On the UspA domain protein from Nitrososphaerota, the minibinder covered a surface formed by the edge of the C-terminal strand, the N-terminal loop and parts of the flanking helices. The binder's second strand paired with that edge, and its helix lay across the largely nonpolar patch alongside. All structures and changes in binding described here were computed, and none was measured in the laboratory.

Target sequence: MGKIKKILVPLDGSKNSLKALDTAIFLAKDSDADITALHIIRFPIQFSNKIKKQHKKLAEKIMTLASRTAKKSKVSLTPIIRFDGYVGDQIVKYAHLHKFDLIVIGSRGPNPIAEMFLGSVANYVLNKSKIPVLLVK

Starting binder, 69 residues: MLKTFIYVNFYAPDDKGKLHPVAARDFVYDAKSPNVRAIGLFVLALVIFRQREKNPKVRVRIRVEEKED

Co-folded model of the target and the binder:
Amino acid sequence: MGKIKKILVPLDGSKNSLKALDTAIFLAKDSDADITALHIIRFPIQFSNKIKKQHKKLAEKIMTLASRTAKKSKVSLTPIIRFDGYVGDQIVKYAHLHKFDLIVIGSRGPNPIAEMFLGSVANYVLNKSKIPVLLVK
Amino acid sequence: MLKTFIYVNFYAPDDKGKLHPVAARDFVYDAKSPNVRAIGLFVLALVIFRQREKNPKVRVRIRVEEKED
Repeated sequence: MGKIKKILVPLDGSKNSLKALDTAIFLAKDSDADITALHIIRFPIQFSNKIKKQHKKLAEKIMTLASRTAKKSKVSLTPIIRFDGYVGDQIVKYAHLHKFDLIVIGSRGPNPIAEMFLGSVANYVLNKSKIPVLLVK
Repeated sequence: MLKTFIYVNFYAPDDKGKLHPVAARDFVYDAKSPNVRAIGLFVLALVIFRQREKNPKVRVRIRVEEKED
């Protein structure tokens, strides 16, 4: 049976992305896998330094929470913050380049209205990834 | 590319016994890869186990679909 060693979890701080992290931690415990939490910051060219600083602070808070959650379950987690481009494409490229075994990504819950924003990134990843994808709703 | 889509929907009874949706998990992988399929079955088993642990009365419905990109 194949063994899962490297799991990629894109995080944006939303409830659904944190549910995906919890699912990934559960899987990692049973398979002794390592988790990489990935957050992509997109800066439009016209963003002020104050707004850029606010986004970096948010990314740090997301990764602090993710690291604490994984530590409670004794699961290895590596936080990665990236700056560039379209979020879905960056997730797929990162997963392929670093040879991940599984992407665990959140979507909106059962509420159709809540799915619109996060759903487009998840849909892109589902369609473009050559690596297995688990979508958590 | 030919992909396997597995849609797992979880339903739980309310106080009157009526089933309502409580979670969904979709898994997508390359249909032609035996190692990835084995990983998929393992992941599905764990995801179902977790949901039943949270709610022993949960009902599970699974739908499988194969699509070409």

Each mutant was made from, and compared with, the best binder up to that point, called the working design.

## Mutant 1: F27V and I39L

As a result of F27V and I39L, predicted affinity was lost. Phe27, on the binder's second strand, had rested against target Leu102, Pro132, Val133 and Leu134, while binder Ile39, on the helix, met target Gly2 and Ile4. The mutant could not be placed reliably. A smaller valine or a differently branched leucine may have loosened the packing, but their effects could not be separated.

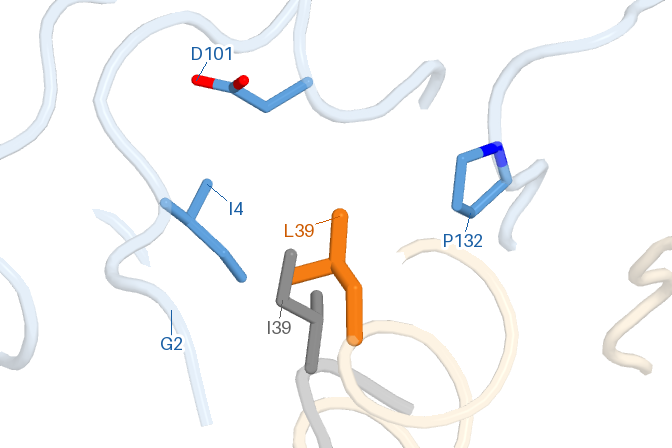
I39L beside target Gly2, Ile4, Asp101 and Pro132, with the old side chain gray, the new one orange and target residues blue. Only one of the repeated predictions is pictured each time, with dashes for its possible hydrogen bonds; a bond that most other predictions lack is treated as absent in the text.

## Mutant 2: A23E and A24W

Predicted affinity for A23E with A24W was compromised. Binder Ala23 had only grazed the target's terminal Lys137, whereas binder Ala24 lay against it and shared a backbone hydrogen bond. The replacements added charge and bulk at this end of the paired strands, but no dependable complex emerged to show whether either was responsible.

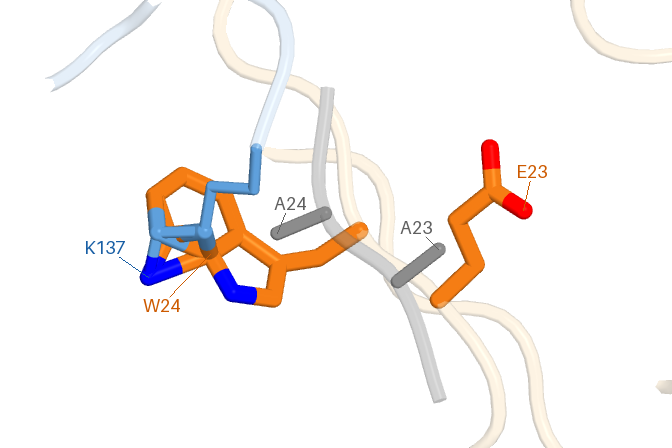
A24W and A23E next to target Lys137.

## Mutant 3: V28W and A38T

The V28W and A38T mutant was predicted to be an impaired binder. Binder Val28 had touched target Leu126 and hydrogen-bonded through its backbone to target Val133; binder Ala38 scarcely reached target Met1 and Gly2. The new binding mode was uncertain. Tryptophan may have been too large for the strands to pair closely, although the threonine could also have contributed.

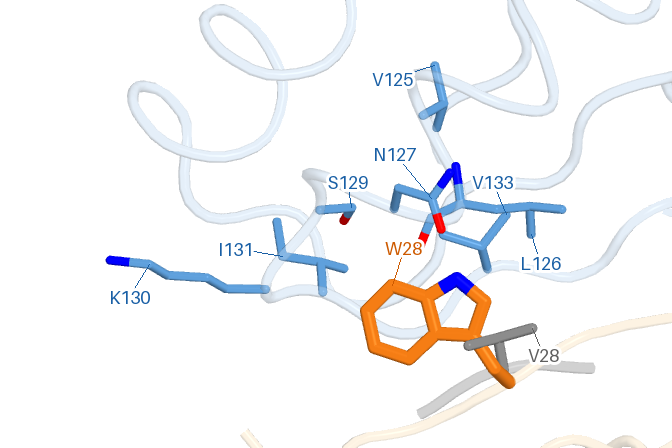
V28W, laid onto the working design's pose, among target Leu126, Val133 and nearby residues.

## Mutant 4: V28W and V36L

With V28W and V36L in place, predicted binding fell. Val36, on the binder's helix, had leaned on target Pro132, and again no trustworthy arrangement was found. Two setbacks sharing V28W cast suspicion on bulk beside target Leu126, though neither tested it alone.

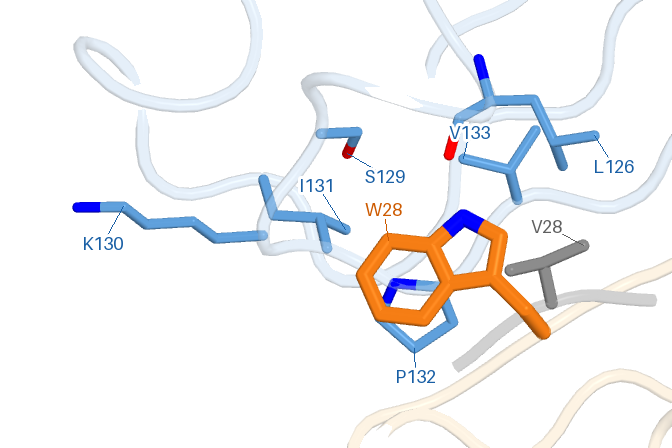
V28W with target Leu126, Ile131, Pro132 and Val133 among its neighbours.

## Mutant 5: M1A and R50F

When M1A and R50F were applied, binding was predicted to weaken. Binder Met1 had only brushed target Lys130, while binder Arg50 lay against target Phe26 and hydrogen-bonded to the backbone of target Asp22. A phenylalanine side chain cannot make that bond, but without a reliable structure the cause remained open. The starting binder stayed the working design.

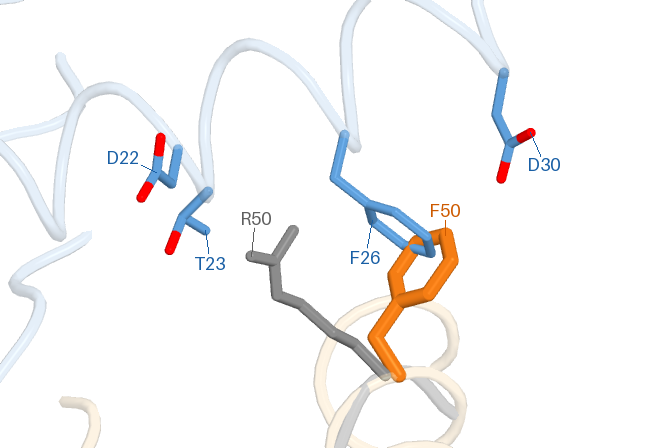
R50F, laid onto the working design's pose, near target Asp22, Thr23, Phe26 and Asp30.

## Mutant 6: V36N

V36N resulted in a large gain in predicted affinity. Binder Asn36 kept valine's contact with target Pro132 and added a hydrogen bond to the backbone of target Lys130, a residue against which binder Met1 now settled. An amide probably suited this loop because it could both pack and engage exposed backbone. This mutant became the working design.

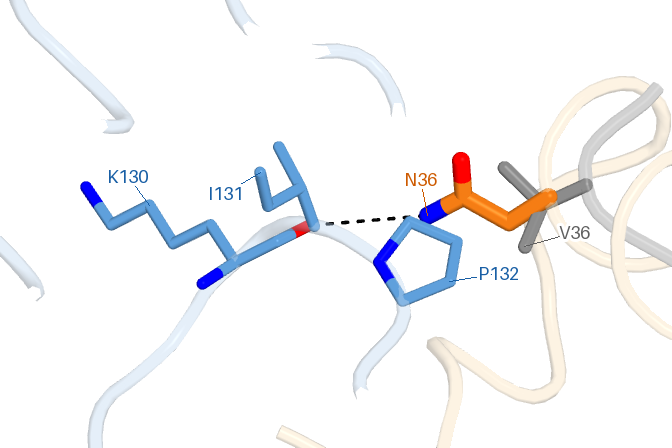
V36N beside target Lys130, Ile131 and Pro132.

## Mutant 7: R25Y and Y29W

For R25Y with Y29W, computed affinity was greatly improved. Binder Arg25 had touched target Val136 and bonded to the backbone of target Lys137. Tyrosine gave up that bond but covered both Leu134 and Val136 of the target, a nonpolar pair plausibly better matched by a ring. Binder Trp29 rested on target Pro132, as tyrosine had. Elsewhere, binder Asp26 gained packing against target Lys137, and binder Val43 left target Leu134. Neither replacement could be credited alone, and both were carried forward.

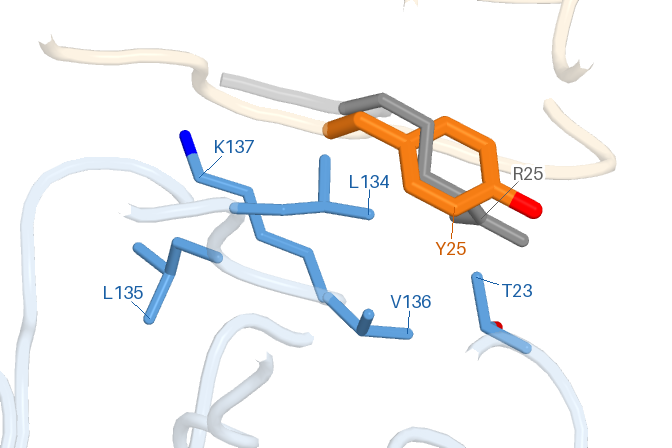
R25Y with target Thr23 and Leu134 through Lys137.

## Mutant 8: N36Q and R50Y

The N36Q and R50Y mutant was predicted to be an equivalent binder and was not kept. In the working design, binder Asn36 no longer showed its bond to target Lys130, so that bond was an uncertain explanation of the earlier gain. Glutamine restored it and also reached target Ile131. Binder Tyr50 preserved arginine's contact with target Phe26, which binder Phe49 now shared.

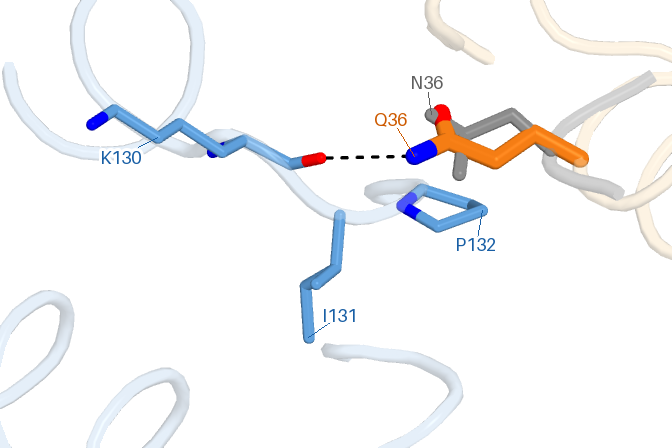
N36Q beside target Lys130, Ile131 and Pro132.

## Mutant 9: V28L and D69L

With V28L and D69L in place, predicted binding fell sharply. Binder Leu28 retained the contact with target Leu126 and the backbone bond to target Val133, while the binder's terminal Leu69 merely skimmed target Leu126 and Asn127. The contacts did not explain the loss. One possibility was that compact, β-branched valine supported the paired strand better than leucine.

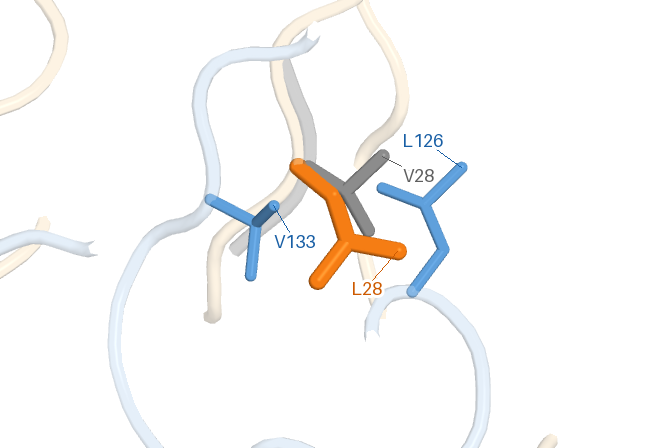
V28L with target Leu126 and Val133.

## Mutant 10: D69V

When D69V was applied, binding was expected to persist essentially unchanged. Valine packed against target Asn127, which aspartate had hardly reached, but it was not adopted. Since the binder's terminus tolerated a nonpolar residue, V28L became the likelier cause of the preceding loss.

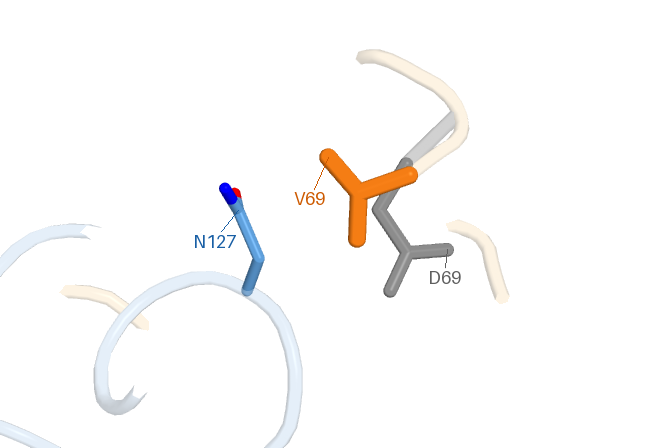
D69V next to target Asn127.

## Mutant 11: F49K

As a result of F49K, predicted affinity was neither gained nor lost. Phe49, on the binder's helix, had no consistent partner in the working design, whereas lysine formed a salt bridge with target Asp30. Binder Phe42, Val43 and Arg50 gained contacts with target Gly2, Ile4 and Thr23, respectively. The ion pair may only have repaid the cost of shedding water, and phenylalanine was retained.

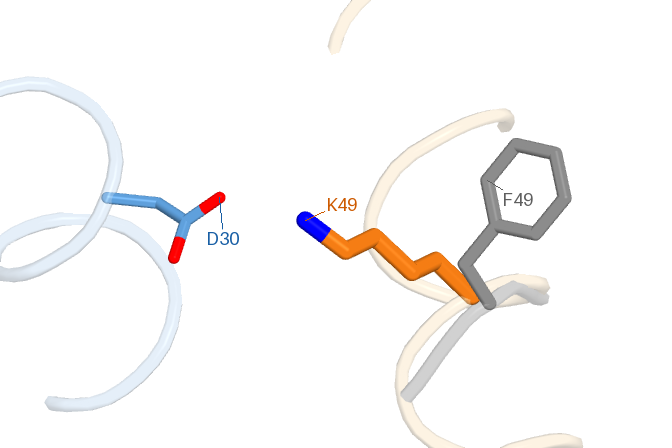
F49K next to target Asp30.

## Mutant 12: F27I and F42R

Modelled affinity for F27I with F42R was improved. Binder Ile27 held the contact with target Leu134 that phenylalanine had made. On the helix, binder Arg42 still lay against target Ile4 and added a salt bridge to target Asp30, a pairing suited to its aliphatic stem and charged tip. Binder Asn35 engaged target Met1 and the Gly2 backbone, binder Val43 moved from target Leu27 to Leu102, and binder Asp26 lost its packing against target Lys137. The gain belonged to the pair, and both entered the working design.

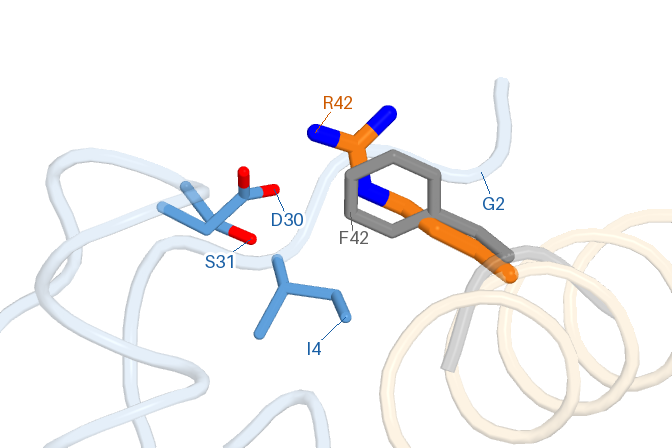
F42R among target Gly2, Ile4, Asp30 and Ser31.

## Mutant 13: N36Q and R50M

The mutant carrying N36Q and R50M was modelled as an equivalent binder and set aside. Binder Gln36 again bonded to the backbone of target Lys130 and touched target Ile131 as well as Pro132. Binder Met50 exchanged arginine's hydrogen bond to target Thr23 for packing, while staying on target Phe26. Once more, a mutant with the longer amide made extra contacts without net benefit.

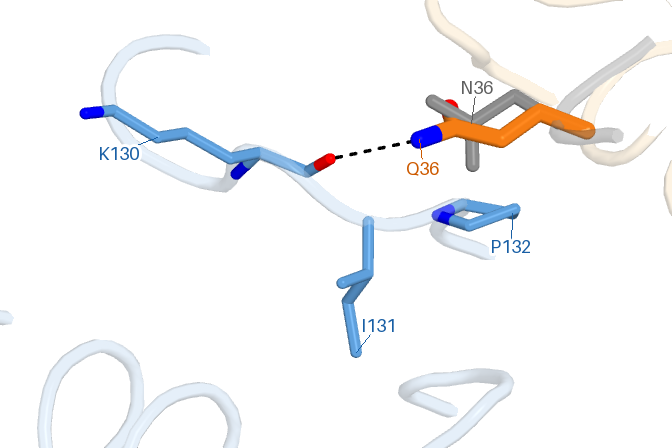
N36Q with target Lys130, Ile131 and Pro132.

## Mutant 14: I39K

With I39K in place, predicted binding stayed level. Lysine preserved isoleucine's contacts with target Gly2, Ile4 and Pro132 and added a salt bridge to target Asp101. Its methylene chain apparently substituted for the branched side chain, but the charge brought no net advantage, so isoleucine remained.

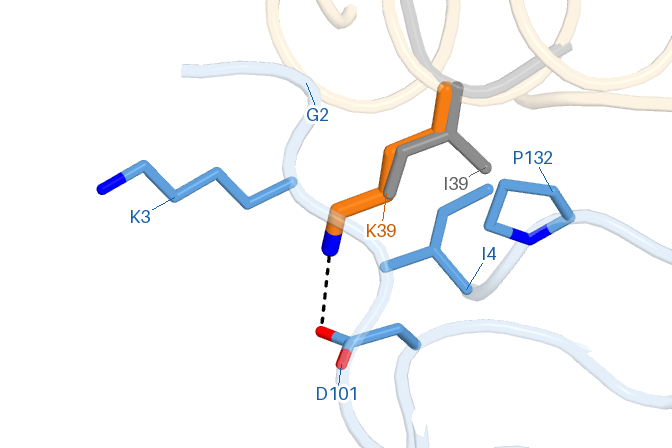
I39K among target Gly2, Lys3, Ile4, Asp101 and Pro132.

## Mutant 15: F49L and R50N

When F49L and R50N were applied, predicted binding persisted at about the same level. Both new side chains met target Phe26, as the old ones had, although the hydrogen bond to target Thr23 disappeared. Binder Val47 gained contact with target Leu134, and binder Glu53 with target Phe26. This part of the helix seemed able to cover the ring in several ways. Neither replacement was kept.

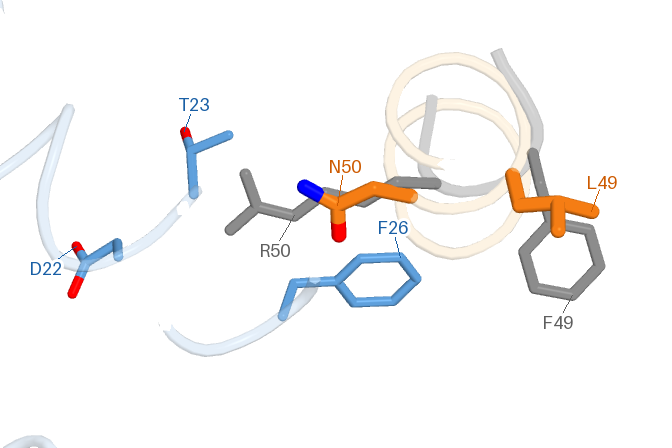
R50N and F49L near target Asp22, Thr23 and Phe26.

## Mutant 16: W29Y and D69V

W29Y and D69V resulted in neither gain nor loss of predicted affinity, and were not adopted. Either aromatic ring at binder position 29 rested on target Pro132, and binder Val69 again met target Asn127. Because D69V alone had been neutral, this reversion suggested that R25Y had supplied most of the gain in mutant 7, though the background had since changed.

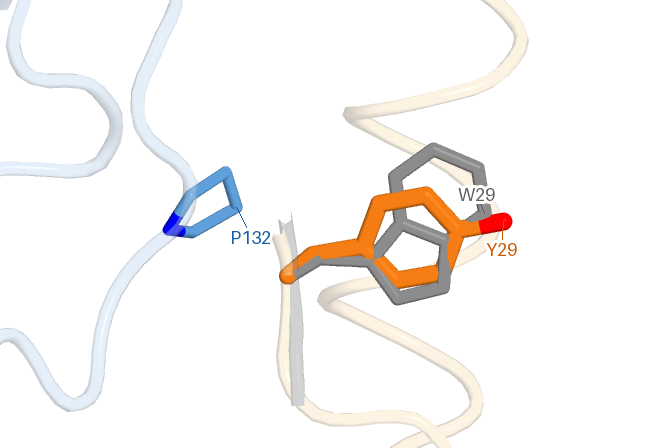
W29Y beside target Pro132.

## Mutant 17: A24W and R50K

Predicted affinity for A24W with R50K was essentially unaltered, and the working design stood. Binder Trp24 maintained alanine's packing and backbone bond with target Lys137. Binder Lys50 stayed on target Phe26 but lost the bond to target Thr23. Tryptophan was therefore tolerated here, so the loss in mutant 2 may have reflected A23E or the different background.

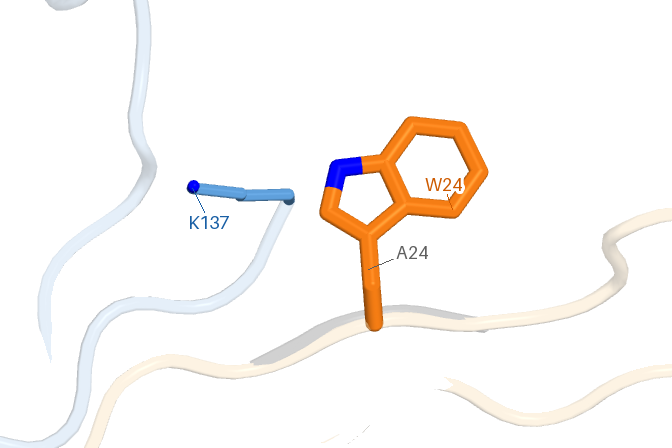
A24W next to target Lys137.

## Mutant 18: A24S and R50E

The A24S and R50E mutant was computed to be an equivalent binder and was not retained. Binder Ser24 kept both interactions with target Lys137, consistent with a position that acted mainly through its backbone. Binder Glu50 lost the bond to target Thr23 but still touched target Phe26, suggesting that positive charge was dispensable there.

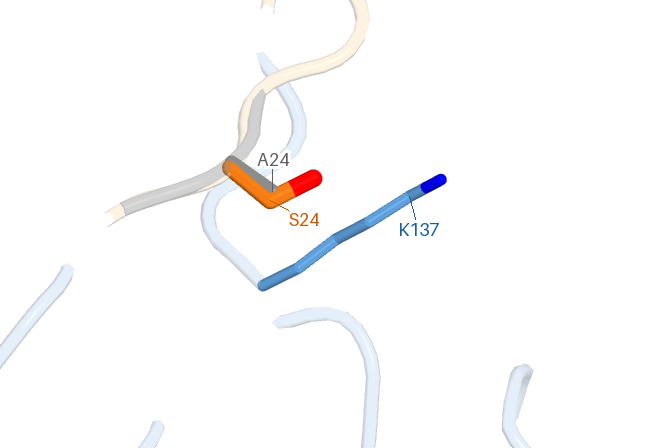
A24S next to target Lys137.

## The resulting design

The best design overall carried R25Y, F27I, Y29W, V36N and F42R. Its interface was modelled with confidence, and it was predicted to bind far better than the start.

Final sequence: MLKTFIYVNFYAPDDKGKLHPVAAYDIVWDAKSPNNRAIGLRVLALVIFRQREKNPKVRVRIRVEEKED

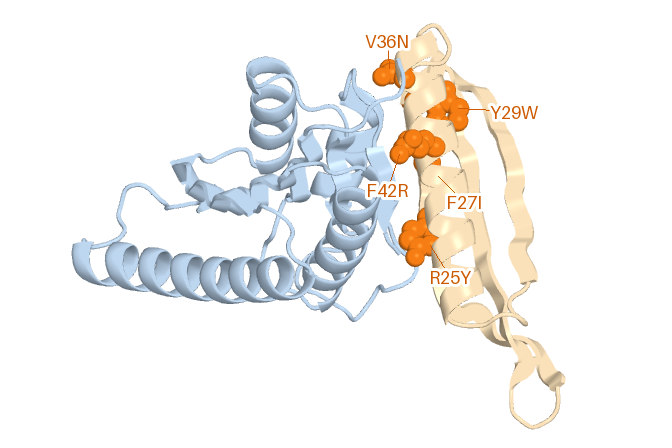
The whole final complex, with the target pale blue, the binder pale orange and side chains that differ from the start as orange spheres.

The predictions favored a binder strand whose backbone at positions 24, 26 and 28 paired with target Lys137, Leu135 and Val133. Along it, they favored tyrosine at 25 over target Leu134 and Val136, a sizeable nonpolar residue such as isoleucine at 27, valine at 28, and an aromatic ring at 29 against target Pro132. Binder Lys3, bonded to the backbone of target Leu126, Asn127 and Ser129, and binder Asp26, salt-bridged to target Lys137, were never varied.

On the binder's helix, the predictions favored an amide at 36 beside target Pro132, an aliphatic chain at 39 against target Ile4 and, together with isoleucine at 27, arginine at 42 reaching target Asp30. Binder Val43 and Leu46, also unvaried, supplied nonpolar packing. Binder positions 24, 49, 50 and 69 accepted other side chains in the later designs, and an added salt bridge was not sufficient in itself. The main thing to avoid appeared to be a side chain larger than valine at binder position 28: every such mutant was predicted to bind worse, although each also carried a second replacement.